Substitutions in a nanobody directed at an acyl carrier protein

The target was an acyl carrier protein from Streptomycetaceae: MTALYEPIKTKLAQHFNIPEDTITPDTTFDELGLDSLGKVELLCVLQDELGLRIPATDALSAGDTTFGQAVATVEAAQADGSAGEAAQHGTTAPVAGA

Starting nanobody, numbered sequentially along the chain: QVQLQESGGGLVQPGGSLRLSCAASGTFSDTFFQGWYRQAPGKERELVASILSEGKPDYAESVEGRFTISRDNVKNTLYLQMNSLKPEDTAMYYCRDLGFPSWGQGTQVTVSS

The predicted pose of the binder on its target:
């Protein structure tokens, strides 16, 4: 389990009124009753309530995407954003010169 | 830093129509969804319509057939055409581009006789 697995699971369960016990790494969004609109809503919740960077929308487009795959994709999106490292945000305008 | 500003809300009678506008200060993202959300007092905000670039729009079951989302890339504006309005559609309506996550002030839609 990743550090984001439980927080995301909690938000998914709360926002969509899904019993938390039914959400496992192998559970698909189809099995949870989330269509493409529900997946977009989840991404918005993750941005707002957990402050997460989200993947591009097509990363979750497959109907058989599992919850575990979705969490991994969101985790990867954090690393991509963190690849810029916190220094860019802490010092504002970076000095020119590569 | 694209900013979004909602407009077009108002008071309408049941069965009426409104067209909401979401003016963007720049170009909408092509790899993240845009959507219209609504929040009635005491309720959680819900996504009612979404669109991705030139893809097929999606709608919440409660509004399908009545609402139409569209995007004008020349004007950088997102629209929500709302027909056959019901009292249950009463809410503050917000637009959002998930590529630039922020909320505007919204535009109030009130459906009352």
């Amino acid at each position: 389990m990743t550090a984001l697995y439980e927080p995301i699971k909690t938000k998914l369960a709360q926002h969509f009124n899904i019993p938390e016990d039914t959400i496992t790494p192998d559970t698909t969004f189809d099995e949870l009753g989330l269509d493409s609109l529900g997946k977009v809503e989840l991404l918005c919740v993750l941005q707002d309530e957990l402050g997460l960077r989200i993947p591009a929308t097509d990363a979750l487009s497959a109907g058989d995407t599992t919850f575990g795959q979705a969490v991994a994709t969101v985790e990867a999106a954090q690393a991509d954003g963190s690849a810029g490292e916190a220094a860019q945000h802490g010092t504002t305008a970076p000095v020119a010169g590569a | 830093q694209v900013q979004l500003q909602e407009s077009g809300g108002g008071l309408v009678q049941p069965g009426g129509s409104l067209r909401l506008s979401c003016a963007a200060s720049g170009t909408f993202s092509d790899t993240f969804f845009q959507g219209w959300y609504r929040q009635a007092p005491g309720k959680e905000r819900e996504l009612v319509a979404s669109i991705l670039s030139e893809g097929k729009p999606d709608y919440a079951e409660s509004v399908e057939g009545r609402f139409t989302i569209s995007r004008d890339n020349v004007k950088n504006t997102l629209y929500l055409q709302m027909n056959s309005l019901k009292p249950e559609d009463t809410a503050m309506y917000y637009c959002r581009d998930l590529g630039f996550p922020s909320w505007g002030q919204g535009t109030q839609v009130t459906v009352s006789s």

None of these binders was made or assayed, and all structures and binding effects are computed predictions.

Design 1. Binder Asp58 was changed to Thr and Leu98 to Tyr. Asp58 had hydrogen-bonded to target Ser36 and touched Leu37, while Leu98 had lain against target Cys44 and Ile54, its backbone bonded to Gln47. The pair was predicted to bind far worse, and the starting nanobody remained the working design. No reliable complex emerged to show which substitution was responsible.

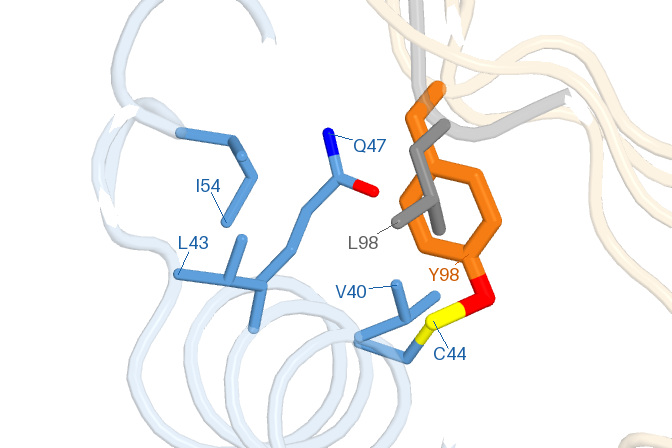
Leu98 to Tyr, with the old side chain in gray, the new in orange, and target Val40, Leu43, Cys44, Gln47 and Ile54 in blue. The close-ups each come from a single predicted structure, whose polar contacts are dashed; the description keeps to bonds found in a majority of the models.

Design 2. Leu98 to Phe, beside target Cys44 and Ile54, was tried alone. Predicted binding was about the same, and the substitution was not kept. The ring preserved leucine's contacts and reached target Val40 and Leu43, so this nonpolar patch apparently had room for it.

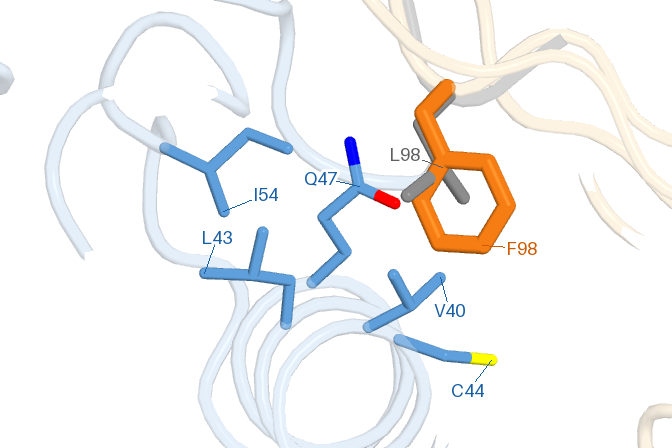
Leu98 to Phe among target Val40, Leu43, Cys44 and Ile54.

Design 3. Binder Phe33, which had rested on target Val40 and Thr57, was changed to Pro. This was predicted to bind better and became the working design. Proline kept only the Val40 contact, so the gain may have come from its ring restraining the backbone of the first binding loop, CDR1.

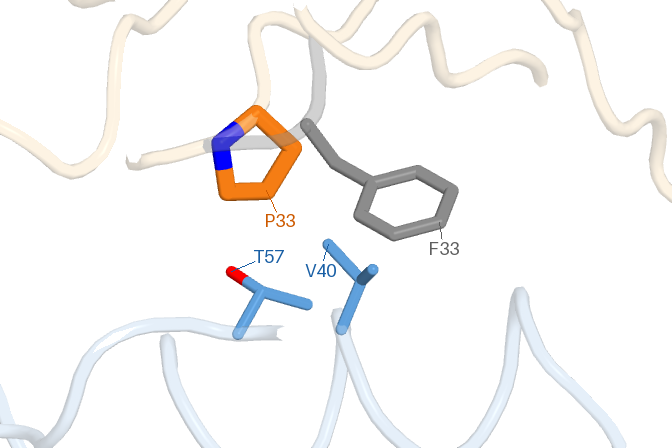
Phe33 to Pro beside target Val40 and Thr57.

Design 4. Phe32 to Tyr was combined with Leu98 to Phe. Phe32 had covered target Ile54, Pro55 and Ala56, and Leu98 had met Cys44, Gln47 and Ile54. The prediction was for worse binding. Tyr32 exchanged packing against Ile54 for a hydrogen bond to its backbone, and Phe98 reached target Val40 and Leu43 but also left Ile54. Uncovering that hydrophobic residue may have been costly.

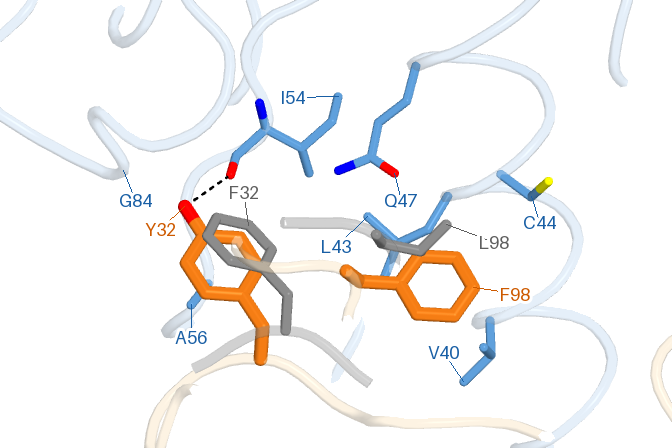
Phe32 to Tyr and Leu98 to Phe near target Val40, Cys44, Ile54 and Ala56.

Design 5. Pro101 to Ala altered a binder residue lying against target Gln47. The design was predicted to bind worse. Alanine held the same contact, which suggested that proline's stiffness mattered to this loop, CDR3.

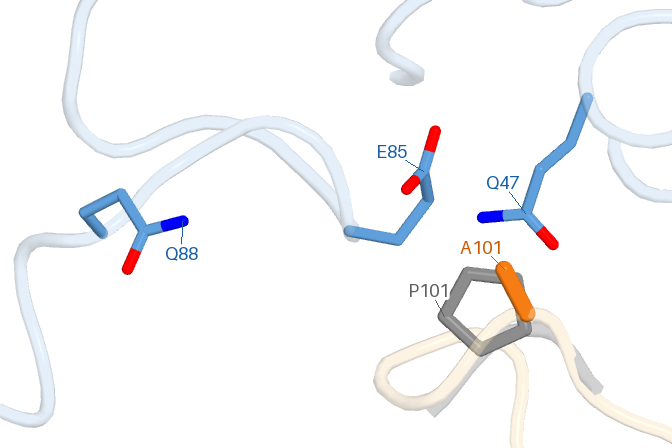
Pro101 to Ala with target Gln47, Glu85 and Gln88.

Design 6. Binder Ser50 was changed to Ala and Tyr59 to Leu. Both had grazed target Leu37, and Ser50 also Val40. Predicted binding hardly moved, and neither was retained. Both new residues only brushed Leu37, consistent with peripheral roles.

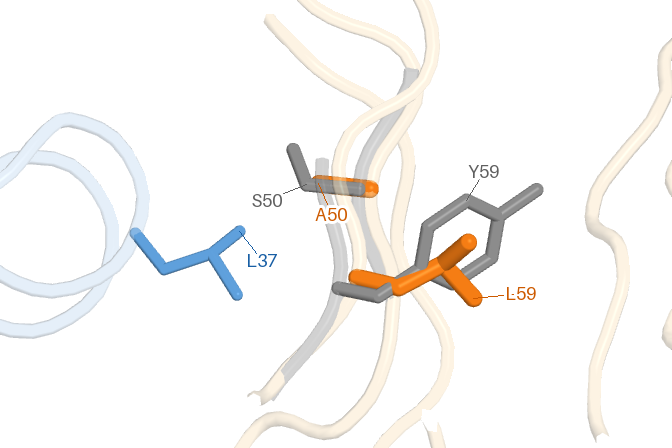
Ser50 to Ala and Tyr59 to Leu near target Leu37.

Design 7. Phe32 to Val was paired with Tyr59 to Phe. Phe32 had spanned target Ile54 to Ala56, whereas Tyr59 had scarcely reached Leu37. Together they were predicted to bind worse. The nanobody shifted, and Val32 touched only Ile54 while Phe59 stayed marginal. Valine was probably too small for this surface, although it was not tried alone.

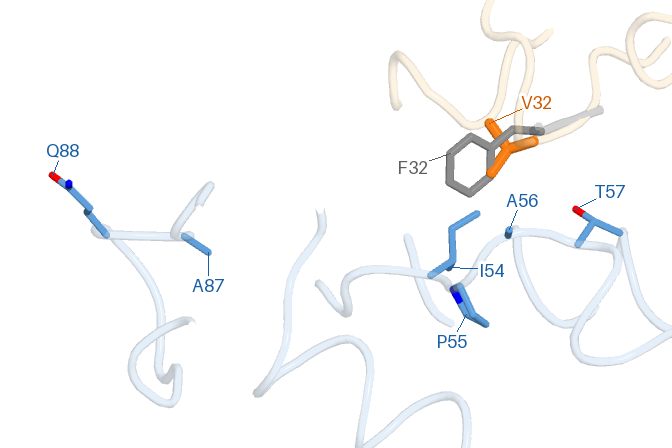
Phe32 to Val beside target Ile54, Pro55 and Ala56.

Design 8. Binder Pro101, in contact with target Gln47, was changed to Gln. Worse binding was predicted. Glutamine still touched Gln47, again pointing to loop shape as a possible cause.

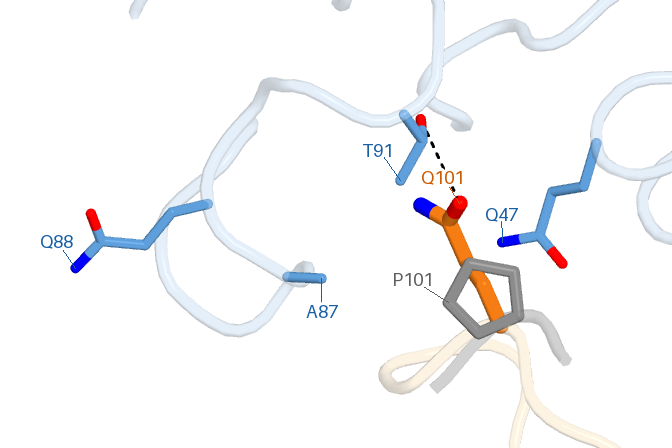
Pro101 to Gln with target Gln47, Ala87 and Gln88.

Design 9. Leu52 to Pro replaced a binder residue that had just reached target Thr57. The design was predicted to bind about equally well and was set aside. Pro52 had no lasting target contact, so leucine had probably contributed little.

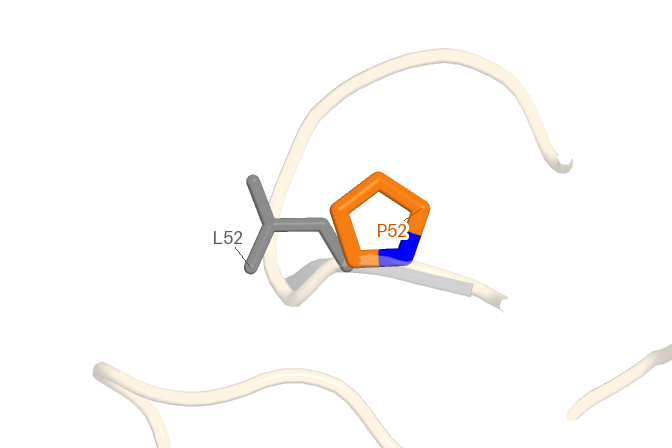
Leu52 to Pro, with no target residue near enough to draw.

Design 10. Binder Thr31, whose backbone had hydrogen-bonded to that of target Thr57, was changed to Tyr. The binding prediction was essentially unchanged, and Thr31 stayed. Tyrosine lost the bond but met target Pro94, while binder Phe32 gained target Pro94, Val95 and Ala96. These changes may have offset one another.

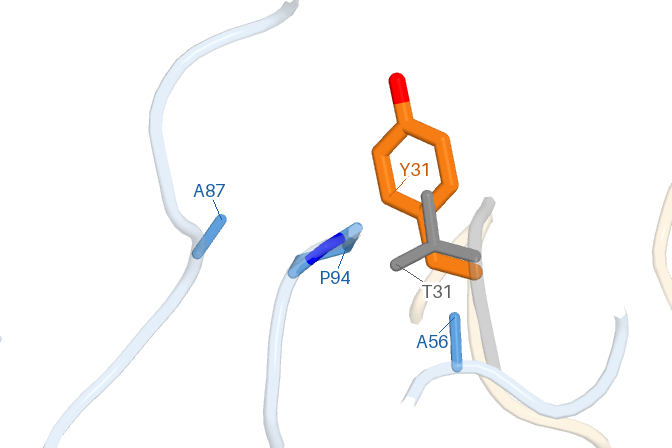
Thr31 to Tyr with target Ala56, Ala87 and Pro94.

Design 11. Asp58 to Tyr and Pro101 to Gln replaced residues touching target Leu37 and Gln47, respectively. This design was predicted to bind far worse. The nanobody docked differently, with Tyr58 against target Val40 and hydrogen-bonded to Thr57, and Gln101 without a stable partner. Gln101 had been unfavorable alone, and the bulky tyrosine may have added to the disruption.

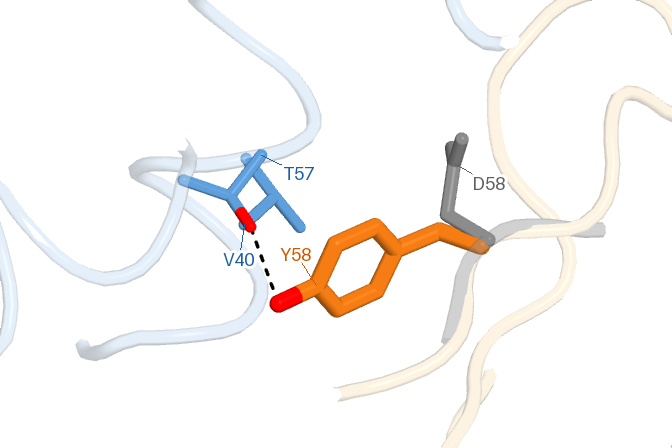
Asp58 to Tyr beside target Val40 and Thr57.

Design 12. Binder Phe100, which had no consistent contact, was changed to Ser, and Pro101, against target Gln47, to Ala. Predicted binding stayed level, and neither was adopted. In a shifted complex, both residues skimmed target Glu85, which formed a backbone hydrogen bond with binder Gly99. That bond perhaps compensated for losing proline.

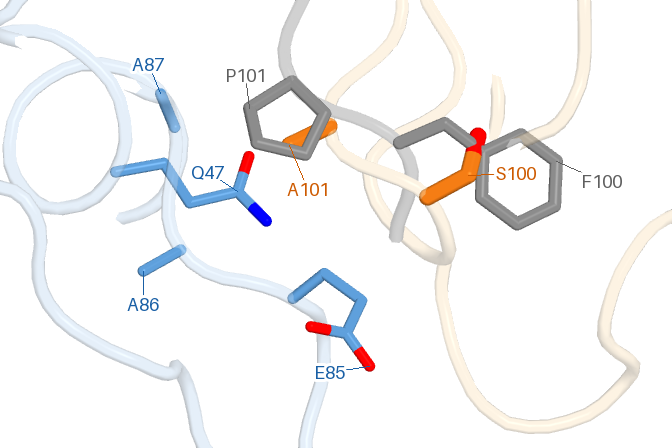
Phe100 to Ser and Pro101 to Ala near target Gln47, Glu85, Ala86 and Ala87.

Design 13. Leu98 to Phe was combined with Gly99 to Lys. Leu98 had touched target Cys44, Gln47 and Ile54, while Gly99 had lacked a regular partner. The result was predicted to bind better, and both joined Pro33 in the working design. The nanobody shifted, placing Phe98 over target Val40, Leu43, Cys44 and Ile54. Lys99 hydrogen-bonded to the backbone of target Ser82 and Ala83, and its own backbone paired with that of Glu85. Small residues leave the backbone accessible, which probably suited lysine's long, hydrogen-donating side chain, although its effect was not isolated.

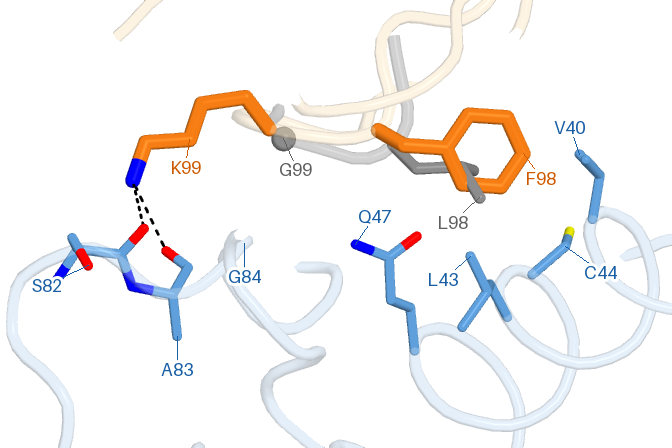
Leu98 to Phe and Gly99 to Lys with target Val40, Leu43, Cys44, Ser82 and Ala83.

Design 14. Binder Leu52, lightly touching target Ser36 and Val40, was changed to Asp, and Lys99, bonded to target Ser82, Ala83 and Glu85, to Gly. Binding was predicted to worsen. Asp52 found no steady partner, the bonds at position 99 disappeared, and binder Phe98 and Phe100 left target Ile54 and Glu85, respectively. This fitted an anchoring role for lysine, though Asp52 may also have hurt.

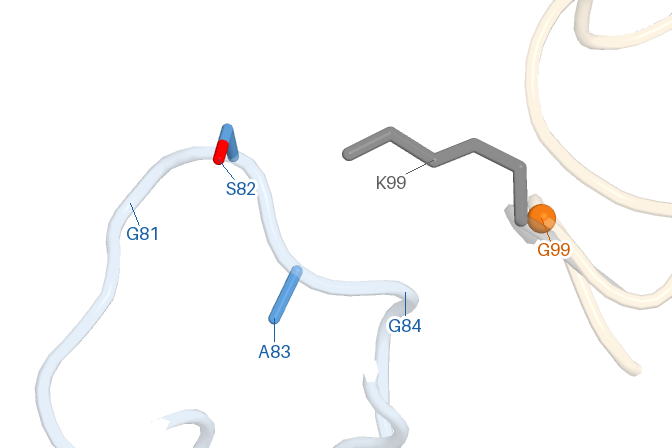
Lys99 to Gly beside target Gly81, Ser82, Ala83 and Gly84.

Design 15. Asp58 to Tyr was tried alone, where aspartate had bonded to target Ser36 and touched Leu37. Little change in binding was predicted, and Asp58 remained. Tyrosine leaned against Ser36 without the hydrogen bond. Its tolerance here, in contrast to design 11, suggested that the rest of the binder determined what this position could accept.

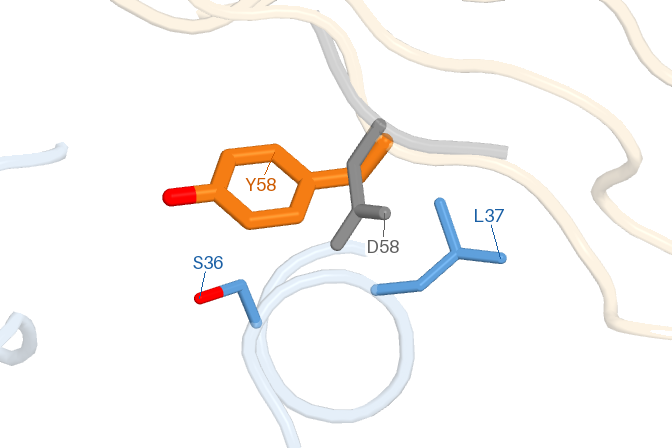
Asp58 to Tyr with target Ser36 and Leu37.

Design 16. Tyr59 to Phe accompanied Pro101 to Ala. Tyr59 had brushed target Leu37, and Pro101 had contacted target Gln47, Glu85 and Ala87. The pair was predicted to bind better and entered the working design. Phe59 remained peripheral, Ala101 kept Gln47 and Ala87, and binder Tyr37 and Leu47 gained packing against target Glu41. These contacts did not clearly explain the gain. With Lys99 holding CDR3, proline's stiffness may no longer have been needed.

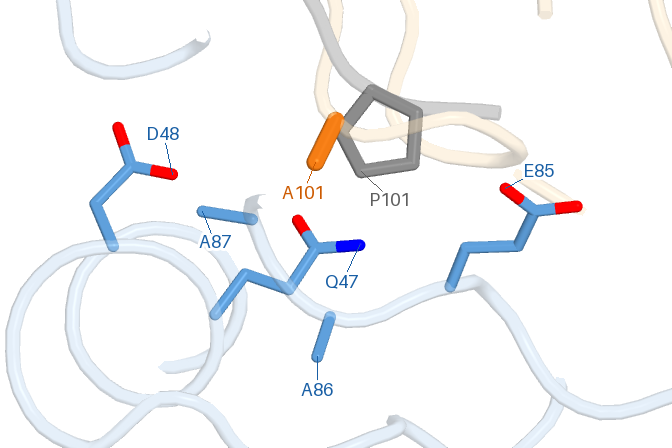
Pro101 to Ala near target Gln47, Asp48, Glu85 and Ala87.

Design 17. Binder Ser50, at the fringe of target Leu37 and Val40, was changed to Val. The design was predicted to bind similarly and was not kept. Valine settled against Val40, but binder Leu47 lost target Glu41, possibly an even trade.

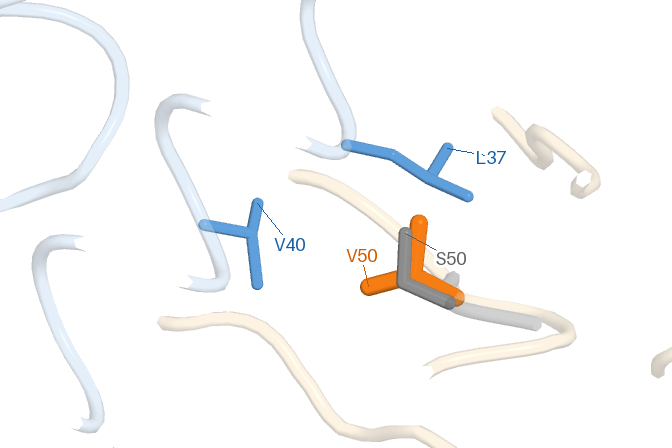
Ser50 to Val beside target Leu37 and Val40.

Design 18. Phe32 to Trp was combined with Ser50 to Thr. Phe32 had covered target Ile54, Pro55, Ala56, Ala83 and Gly84, and Ser50 had grazed Leu37 and Val40. Predicted binding was worse. Trp32 added target Ser82 and a hydrogen bond to the Pro55 backbone, and Thr50 met Leu37, but binder Lys99 lost its bonds to Ser82 and Ala83. The larger ring may have displaced the lysine, though Thr50 could not be excluded as a cause.

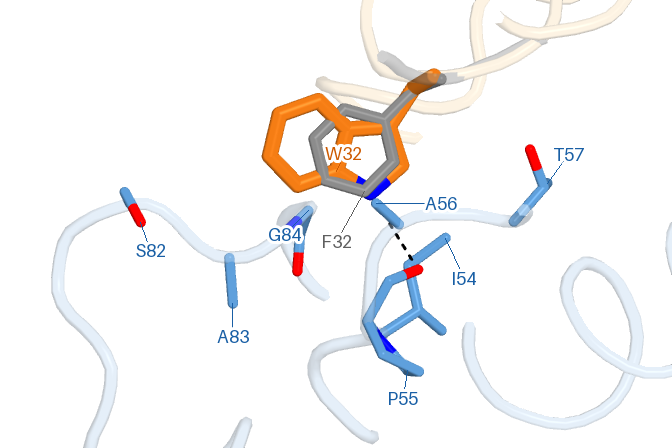
Phe32 to Trp with target Ile54, Pro55, Ala56, Ser82 and Ala83.

Design 16 was the best overall and was predicted to bind far better than the start, with a confidently modelled interface. It carried Phe33 to Pro, Tyr59 to Phe, Leu98 to Phe, Gly99 to Lys and Pro101 to Ala.

Its sequence was: QVQLQESGGGLVQPGGSLRLSCAASGTFSDTFPQGWYRQAPGKERELVASILSEGKPDFAESVEGRFTISRDNVKNTLYLQMNSLKPEDTAMYYCRDFKFASWGQGTQVTVSS

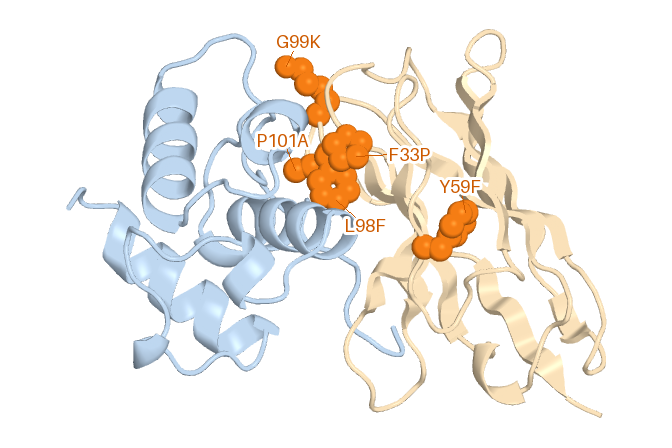
The final complex, with the target in pale blue, the binder in pale orange and the substituted side chains as orange spheres.

The predictions favored a binder that covered the target's nonpolar surface, with Phe98 on Val40, Leu43, Cys44 and Ile54, Phe32 on Ile54 to Ala56, and compact Pro33 on Val40. Polar contacts surrounded this core. Binder Lys99 bonded to the target backbone at Ser82, Ala83 and Glu85, and the unvaried binder residues Tyr37, Arg96 and Trp103 engaged target Glu41, Gln47 and Asp48, including a salt bridge from Arg96 to Asp48.

Binder positions 31, 50, 52 and 59 tolerated some change, whereas 58 and 101 depended on context, with Ala101 favored only alongside Phe59, Phe98 and Lys99. The predictions disfavored Gln101 and every design with Tyr, Val or Trp at position 32, although those three were tried only in pairs. They also argued against combining Thr58 with Tyr98, or Asp52 with the loss of Lys99.